# A nanobody against the methyltransferase RumA

The target was the 23S rRNA (uracil-5-)-methyltransferase RumA from Bacillota, possibly a single domain of it.

Target sequence: MKKVEELKEKPDIIILDPPRDGIHPKAIHKIIDFNPEQFIYVSCKPTSLARDLPIFVERGYKVEKVKCVDMFPMTPHVECVTLMSRVEK

Starting nanobody, numbered sequentially rather than by an antibody scheme: QVQLQESGGGSVQAGGSLKLSCAASGRPLSLLVVGWFRQAPGQDREFVATIDWRGETDYADSVKGRFTISRDNAKNTGYLQMNSLKPEDTAVYYCAAIPLYSDGDYYADFYWGQGTQVTVSS

In silico complex, binder last:
């Protein structure tokens, strides 16, 4: 997984793979300011994902798909991949 | 669908405590990630705390050590214990729920309560 770096042109898709604590609160609005058509948010922590998703929704994105897999049933680890699209209507 | 109703808000002096409740109906809360968010006048809605179906938690830095999120699956109710309250904690507090445990291909909706006012006077 990789984080898209700042580009001259606005990208169509940004892939987010933040550390376990999620997206830093100071960074999340700057990331959304890139205004891509889609975000893919890869998360190992459903609680941080649930913290961050409403911010994207308030900023004009829609959650299209979430897939969460419990990779290690005897541990708290889970992997969630979320696809979000900019609302265009 | 899920309906959420908050209760337990009110006025308290700085340093005091309140416990908010979020009663859910429609789906078992144990299958959802439950969260608390808050909004002060003229500001954006702010994350407070979340708890997932396995009991893992996340907290905003501003509330760590003072607030504790929990849930009671038998009562289908989430809770936010707020201790050492400060005037800056004054806000409308919203309960939220999101079905991240779903194995479905699409998920589009957060479920929100209508909010409960917490006022902390100095």
């Amino acid at each position: 997984m990789k984080k898209v770096e700042e580009l001259k042109e606005k990208p169509d898709i940004i892939i987010l793979d933040p550390p376990r604590d999620g997206i830093h609160p100071k960074a999340i609005h700057k990331i959304i300011d890139f205004n891509p058509e889609q975000f893919i948010y890869v998360s190992c922590k459903p609680t941080s994902l649930a913290r961050d998703l409403p911010i994207f929704v308030e900023r004009g994105y829609k959650v299209e798909k979430v897939k969460c897999v419990d990779m290690f049933p005897m541990t708290p680890h889970v992997e969630c991949v979320t696809l979000m699209s900019r609302v265009e209507k | 669908q899920v309906q959420l109703q908050e209760s337990g808000g009110g006025s308290v002096q700085a340093g005091g405590s309140l416990k908010l409740s979020c009663a859910a109906s429609g789906r078992p809360l144990s299958l959802l990630v439950v969260g608390w968010f808050r909004q002060a006048p003229g500001q954006d809605r702010e994350f407070v705390a979340t708890i997932d179906w396995r009991g893992e938690t996340d907290y905003a830095d501003s509330v760590k050590g003072r607030f504790t999120i929990s849930r009671d699956n038998a009562k289908n109710t989430g809770y936010l214990q707020m201790n050492s309250l400060k005037p800056e904690d004054t806000a409308v507090y919203y309960c939220a729920a999101i079905p991240l445990y779903s194995d479905g291909d699409y998920y589009a909706d957060f479920y929100w309560g209508q909010g409960t006012q917490v006022t902390v006077s100095s």

All structures and binding outcomes here came from prediction, not measurement.

## The helix around Thr47 and Ala50

Round 1 combined Asp52Ser and Trp53Phe in CDR2 with Tyr106Arg in CDR3, and predicted binding became much worse. Asp52 and Trp53 had rested against the target's helical Thr47 and Pro46, respectively, while Tyr106 grazed its Glu64 and Lys65. The variant had no reliable pose. Shrinking both CDR2 side chains may have weakened their hold, but no single substitution could be blamed.

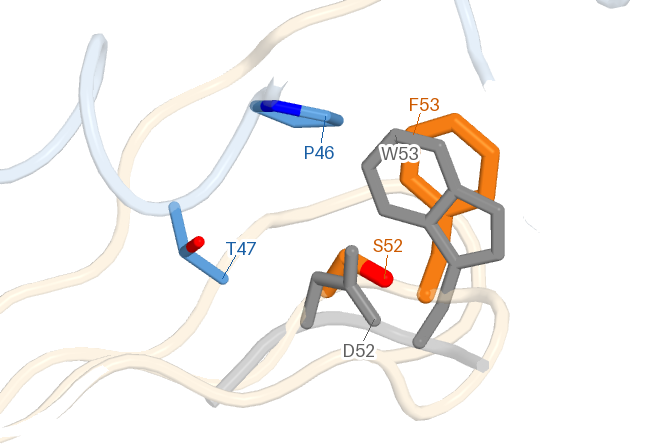
Asp52Ser and Trp53Phe beside target Pro46 and Thr47, with old side chains in gray, new ones in orange and target residues in blue. Throughout, dashed lines are the polar contacts of just the one model drawn; only those that persist from model to model count as bonds in the text.

In round 2, the CDR1 mutant Leu31Arg looked like an improvement in predicted binding and became the reference. Neither side chain touched the target consistently. Elsewhere, binder Phe110 reached target Val57, while binder Thr50 and Arg54 lost contacts with target Ala50 and Pro76. These shifts did not explain the gain.

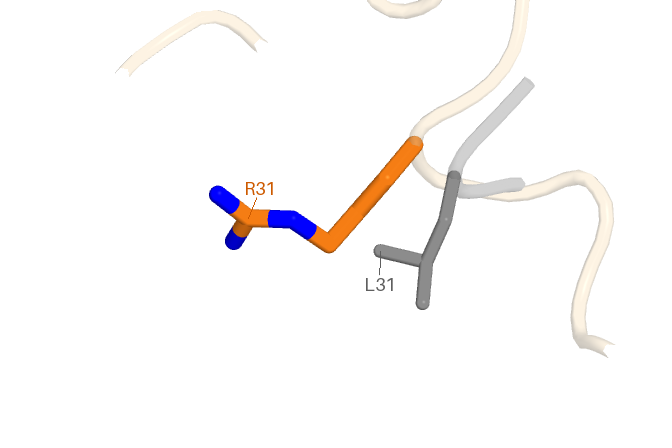
Leu31Arg, with no target residue near enough to be drawn.

Following Ile98Tyr and Tyr106Trp in CDR3, in round 3, predicted affinity fell sharply from the reference. Ile98 had lain against target Ala50; tyrosine added a hydrogen bond to that residue's backbone and reached target Pro54. However, Trp106 lacked the backbone hydrogen bond that Tyr106 had made with target Val66, and binder Asp58 and Leu100 lost their packing on target Thr47 and Pro46. The larger rings may have displaced their neighbors.

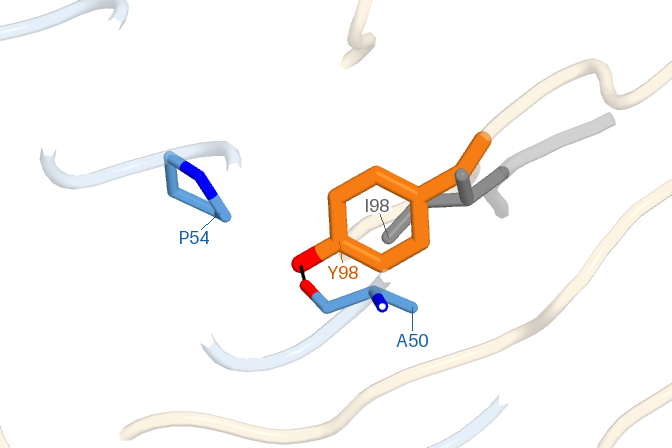
Ile98Tyr beside target Ala50 and Pro54.

Round 4 paired Thr57Gly in CDR2 with Asp103Gln in CDR3, a step backward in predicted binding. Glycine gave up the threonine's faint contact with target Lys45 and Thr47, while position 103 skimmed target Cys68 as before. Binder Arg54 regained its hydrogen bond to the backbone of target Pro76. The contacts offered little explanation, although glycine may have loosened CDR2.

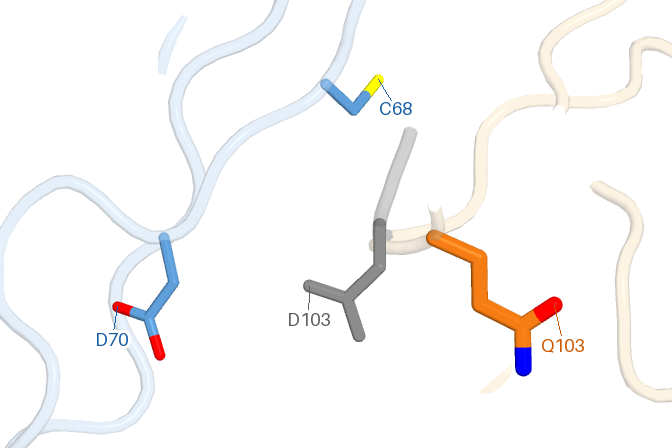
Asp103Gln near target Cys68 and Asp70.

## The Cys68 strand and the Pro76 loop

With Ser102Pro, Gly104Tyr and Phe110Ile, all in CDR3, predicted binding improved in round 5, and all three were carried forward. Proline, which has no amide hydrogen, lost the serine's backbone hydrogen bond to target Asp70, but binder Asp103 formed one with target Cys68. Tyr104, like the glycine, only brushed that strand. Ile110 kept hydrophobic contact with target Leu53 and Pro54 but not Val57, and binder Thr50 and Arg54 recovered their contacts with target Ala50 and Pro76. The credit could not be divided.

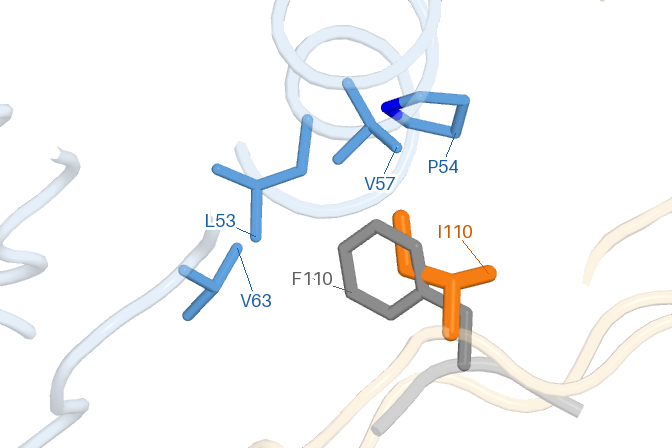
Phe110Ile among target Leu53, Pro54, Val57 and Val63.

The round 6 mutant, carrying Arg54Thr and Glu56Thr in CDR2 and Tyr107Gly in CDR3, looked like a setback in predicted binding. The short Thr54 made no hydrogen bond to target Pro76, and Gly107 had no ring to lay against target Lys65. Position 56 stayed marginal. Binder Asp105 also lost a salt bridge to target Lys67, and Tyr106 its backbone bond to target Val66, so both loops appeared to lose support.

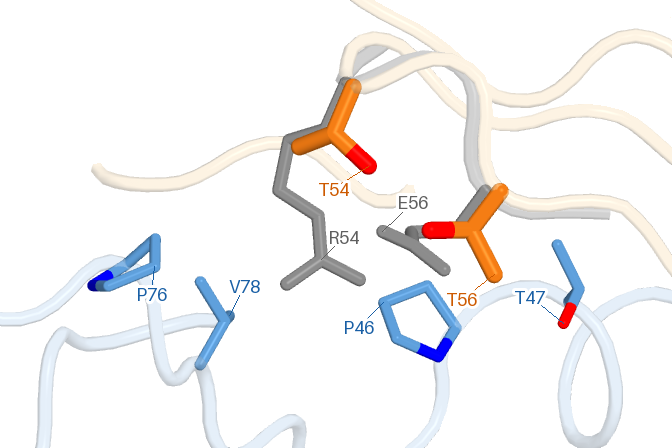
Arg54Thr and Glu56Thr near target Pro46, Thr47, Pro76 and Val78.

After Asp52Asn alone, in round 7, predicted affinity dropped far below the reference. Asparagine touched target Thr47 just as aspartate had. Yet binder Leu100 left target Pro46, and at target Val66 the backbone bond from Tyr106 disappeared while Tyr107 gained packing. Since the two side chains are similar in size, the carboxylate's charge or hydrogen-bonding pattern probably mattered, though the local contacts did not show how.

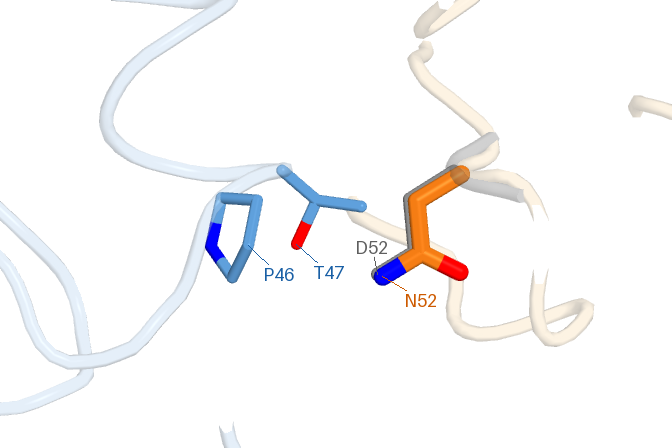
Asp52Asn beside target Pro46 and Thr47.

In round 8, Pro102Leu was neither a gain nor a loss in predicted binding, and proline stayed. Leucine settled against target Cys68 and Val69, whereas proline had only skimmed Cys68 and Asp70. Extra nonpolar contact here evidently counted for little.

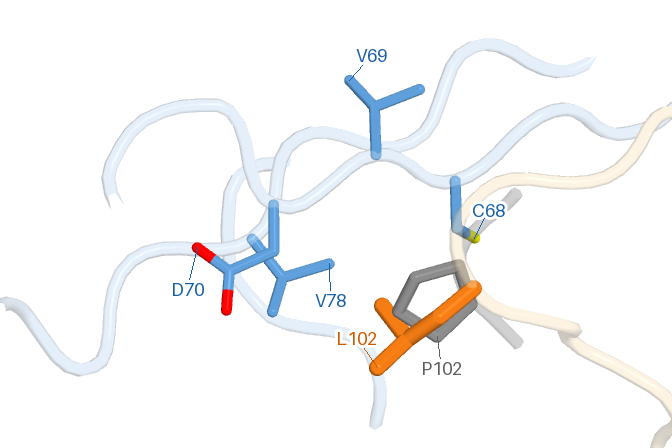
Pro102Leu near target Cys68, Val69, Asp70 and Val78.

## CDR3 between the helix and the strand

Round 9 brought together Thr57Leu, Ile98Trp and Tyr101Met, and predicted binding became much worse. Positions 57 and 101 remained at the fringe of the interface. Trp98 covered target Ala50 and extended to Pro54, but binder Thr50 and Leu100 both lost contact with that alanine. As in round 3, a large ring at 98 may have crowded the helix.

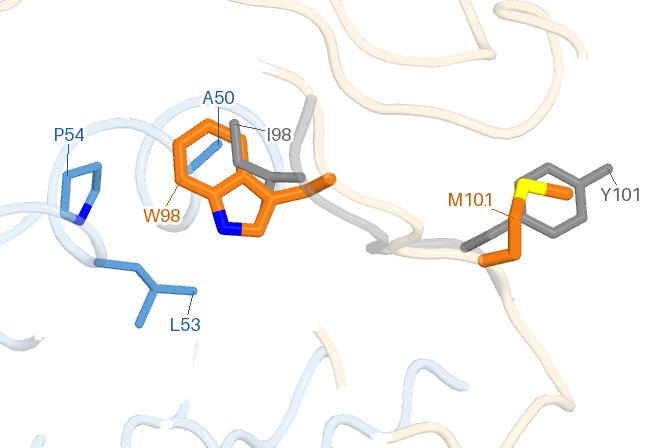
Ile98Trp and Tyr101Met, shown with target Ala50, Leu53 and Pro54.

The Arg54His and Tyr106Phe mutant of round 10 looked about even with the reference in predicted binding and was not adopted. Histidine lay against target Pro76 instead of hydrogen-bonding to it, and binder Pro102 gained contact with target Asp70. Phe106 preserved the backbone bond to target Val66, suggesting that the tyrosine hydroxyl was dispensable.

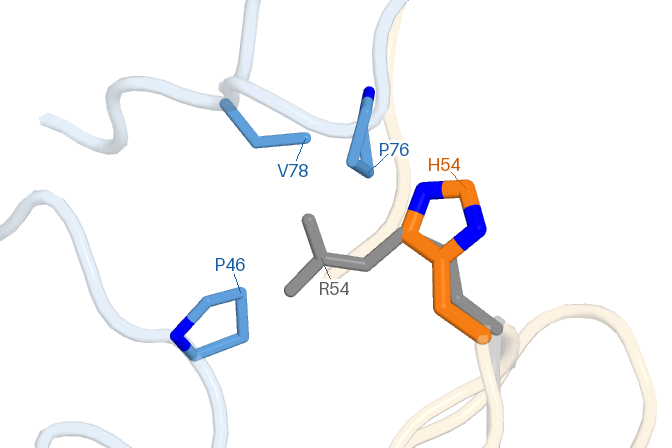
Arg54His near target Pro46, Pro76 and Val78.

Following Ile98Pro and Tyr106Val in round 11, predicted affinity decreased steeply. Pro98 still met target Ala50, but Val106 had no persistent target contact, forfeiting the backbone bond to Val66. Binder Arg54 reached target Val78, while Asp58 lost its packing on target Thr47. Either proline's rigidity or the missing aromatic ring could have reshaped CDR3.

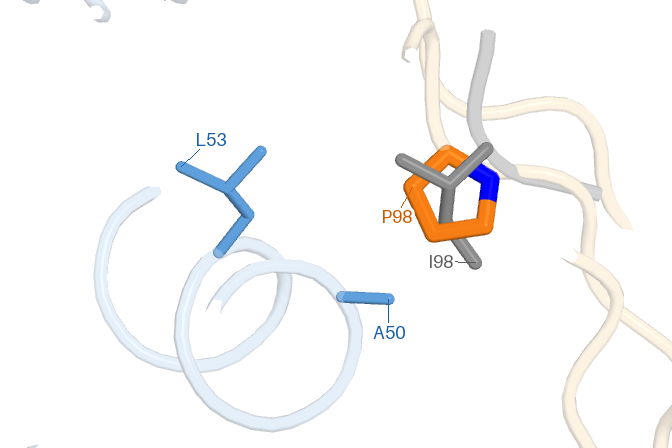
Ile98Pro beside target Ala50 and Leu53.

Round 12 paired Pro102Gly with Asp103Gln, improved on the reference in predicted binding, and replaced it. The backbone bond to target Cys68 passed from binder position 103 to Gly102, and the one to target Val66 passed from Tyr106 to Tyr104, which also packed there. Gln103 lay along target Lys67, Asp105 lost its salt bridge to that lysine, and Arg54 reached target Val78. Glycine's flexibility plausibly let CDR3 pair with the strand in a new register. Asp103Gln had also appeared in the weaker round 4 variant, so its own contribution remained uncertain.

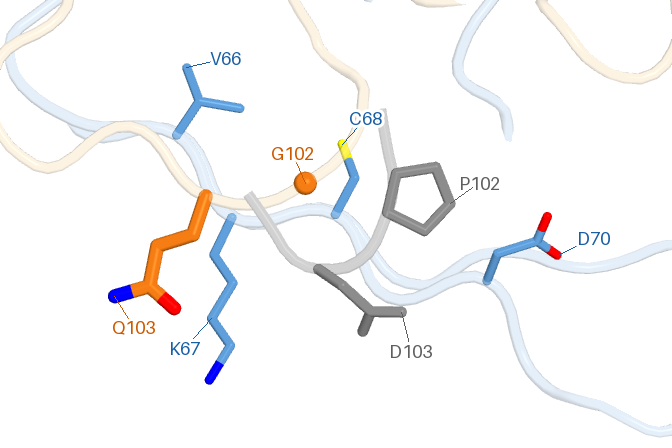
Pro102Gly and Asp103Gln along target Val66, Lys67, Cys68 and Asp70.

With Ile98Phe and Asp105Gln, in round 13, predicted binding worsened greatly. Gln105 made a backbone bond to target Val66, where the aspartate had merely grazed Glu64 and Lys65. Phe98 spread from target Ala50 to Pro54, but binder Thr50 and Leu100 lost Ala50, and Leu100 also lost target Pro46. Every aromatic tried at 98 thus coincided with lost packing on the helix, though none was tested alone.

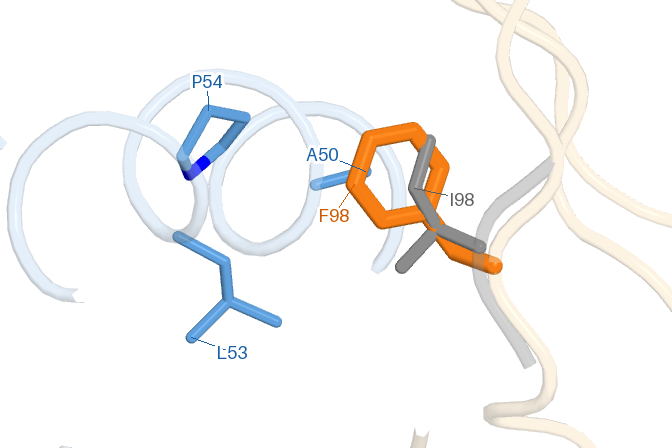
Ile98Phe beside target Ala50, Leu53 and Pro54.

## The helix face and the strand edge

In round 14, the CDR1 mutant Val33Lys looked like a large step backward in predicted binding. Valine had sat against target Ala50, and with lysine no dependable pose emerged. A long, charged side chain was probably a poor match for this close, nonpolar spot.

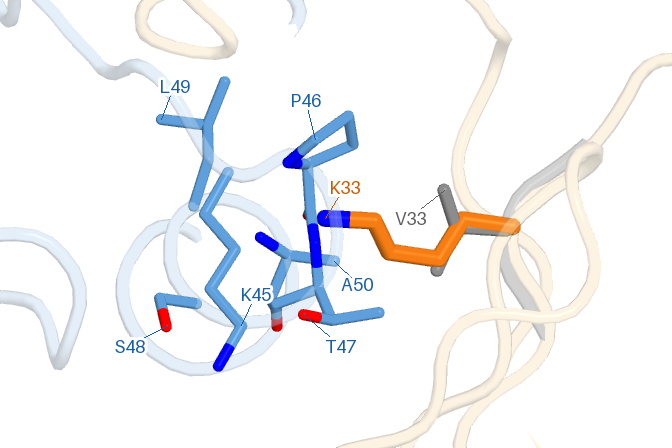
Val33Lys laid onto the earlier design's pose, beside target Lys45 through Ala50.

After Ile110Trp in round 15, predicted affinity fell well below the reference. Tryptophan kept contact with target Pro54 but traded Leu53 for Ala50, hydrogen-bonding to the alanine's backbone. Binder Thr50 lost that alanine, and Tyr104 lost both its bond and its packing at target Val66. Phenylalanine and isoleucine had each been accommodated here, so the larger indole may have forced a shift in the binder.

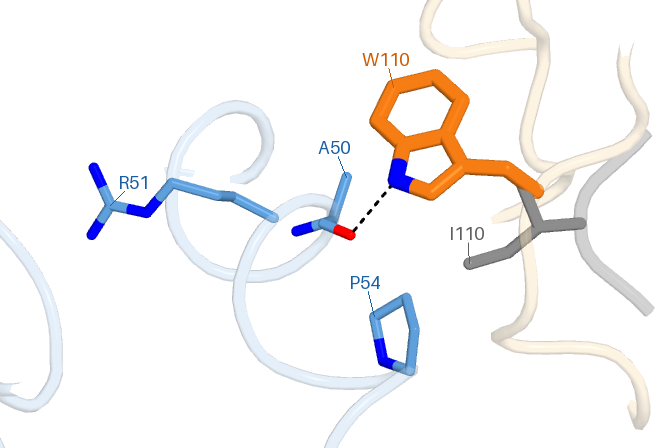
Ile110Trp near target Ala50, Arg51 and Pro54, with the old binder laid onto the new pose.

In round 16, Gly102Met was a major loss in predicted binding. Methionine only brushed target Cys68 and lacked the glycine's backbone bond, while binder Gln103 and Tyr104 lost their hold on target Lys67 and Val66. Leucine had been a neutral replacement for proline, but the newer strand pairing appeared to depend on glycine's small size or backbone freedom.

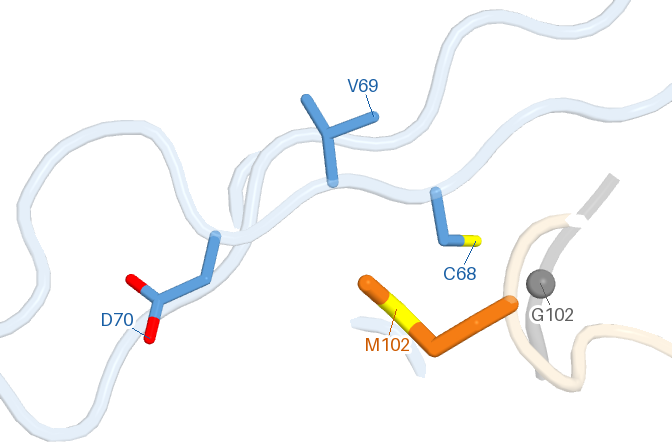
Gly102Met near target Cys68, Val69 and Asp70.

Round 17 combined Val33Trp with Ile51Leu in CDR2, and predicted binding became far worse. No convincing pose was found. Ile51 had scarcely met target Thr47, whereas Val33 had packed directly on target Ala50. Together with round 14, this suggested little room at position 33, although a contribution from Leu51 could not be excluded.

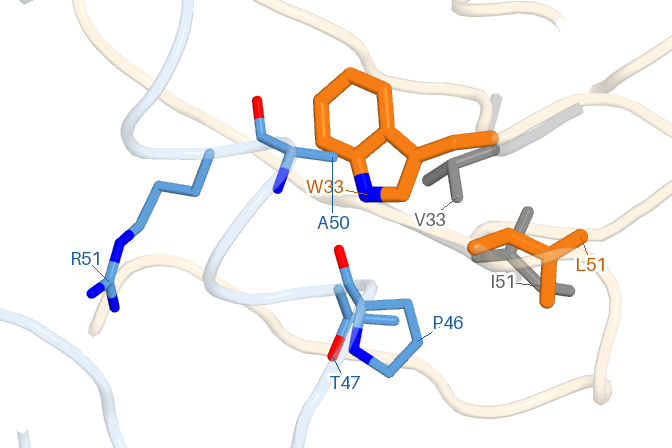
Val33Trp and Ile51Leu laid onto the earlier design's pose, near target Pro46, Thr47, Ala50 and Arg51.

The round 18 mutant, with Thr57Arg and Tyr106Phe, looked much weaker than the reference in predicted binding. Both positions stayed peripheral, near target Thr47 and Glu64 respectively. Binder Tyr107 gained contact with target Lys62 but lost its backbone bond to Glu64, and Leu100 and Tyr104 lost packing on target Pro46 and Val66. The tolerance of Phe106 in round 10 pointed toward Arg57, but CDR3 had since changed register, leaving the cause unsettled.

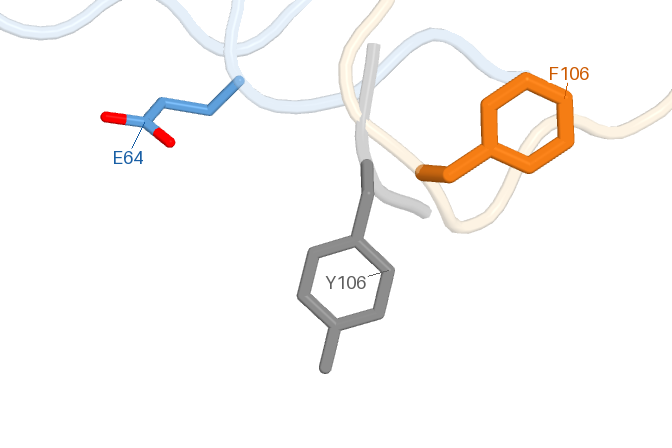
Tyr106Phe beside target Glu64.

## The complete interface

The best design was that of round 12, which differed from the start by Leu31Arg, Ser102Gly, Asp103Gln, Gly104Tyr and Phe110Ile. It was predicted to bind far better than the starting nanobody, with a confidently modelled interface.

Final sequence: QVQLQESGGGSVQAGGSLKLSCAASGRPLSRLVVGWFRQAPGQDREFVATIDWRGETDYADSVKGRFTISRDNAKNTGYLQMNSLKPEDTAVYYCAAIPLYGQYDYYADIYWGQGTQVTVSS

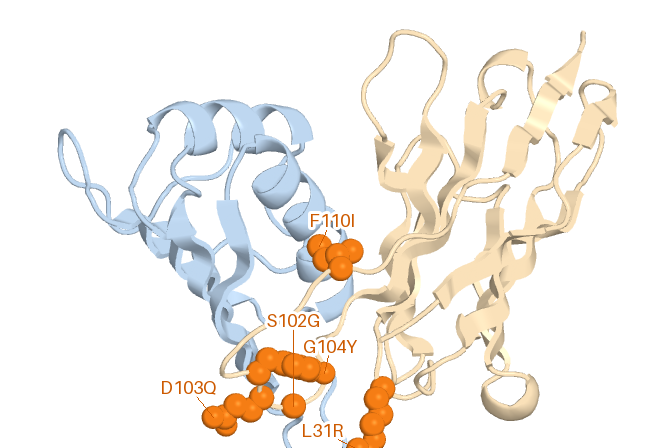
The final complex, with the target in pale blue, the binder in pale orange and side chains that differ from the start as orange spheres.

On the target helix, the predictions favored modestly sized nonpolar side chains: binder Val33, Ile98 and Leu100 around target Ala50, and Ile110 against target Leu53 and Pro54. Framework Phe37 and Trp112 also covered that proline, and Phe47 lay against target Arg51. CDR2 supplied the polar contacts, with Thr50 hydrogen-bonding to the backbone of target Thr47 and Asp58 engaging target Ser48 and Arg51. Aspartate was preferred to asparagine at 52, next to Trp53 on target Pro46. Either arginine or histidine seemed to serve at 54, against target Pro76.

Along the target strand, the predictions favored backbone pairing, with binder Gly102, Tyr104 and Tyr107 bonded to target Cys68, Val66 and Glu64, and both tyrosines packed on that valine. They disfavored lysine at 33, tryptophan at 110 and methionine in place of Gly102. With less certainty, because other substitutions came alongside, they also argued against tryptophan at 33, aromatics or proline at 98, and replacing Thr57. New contacts from a larger side chain repeatedly failed to compensate for those its neighbors lost.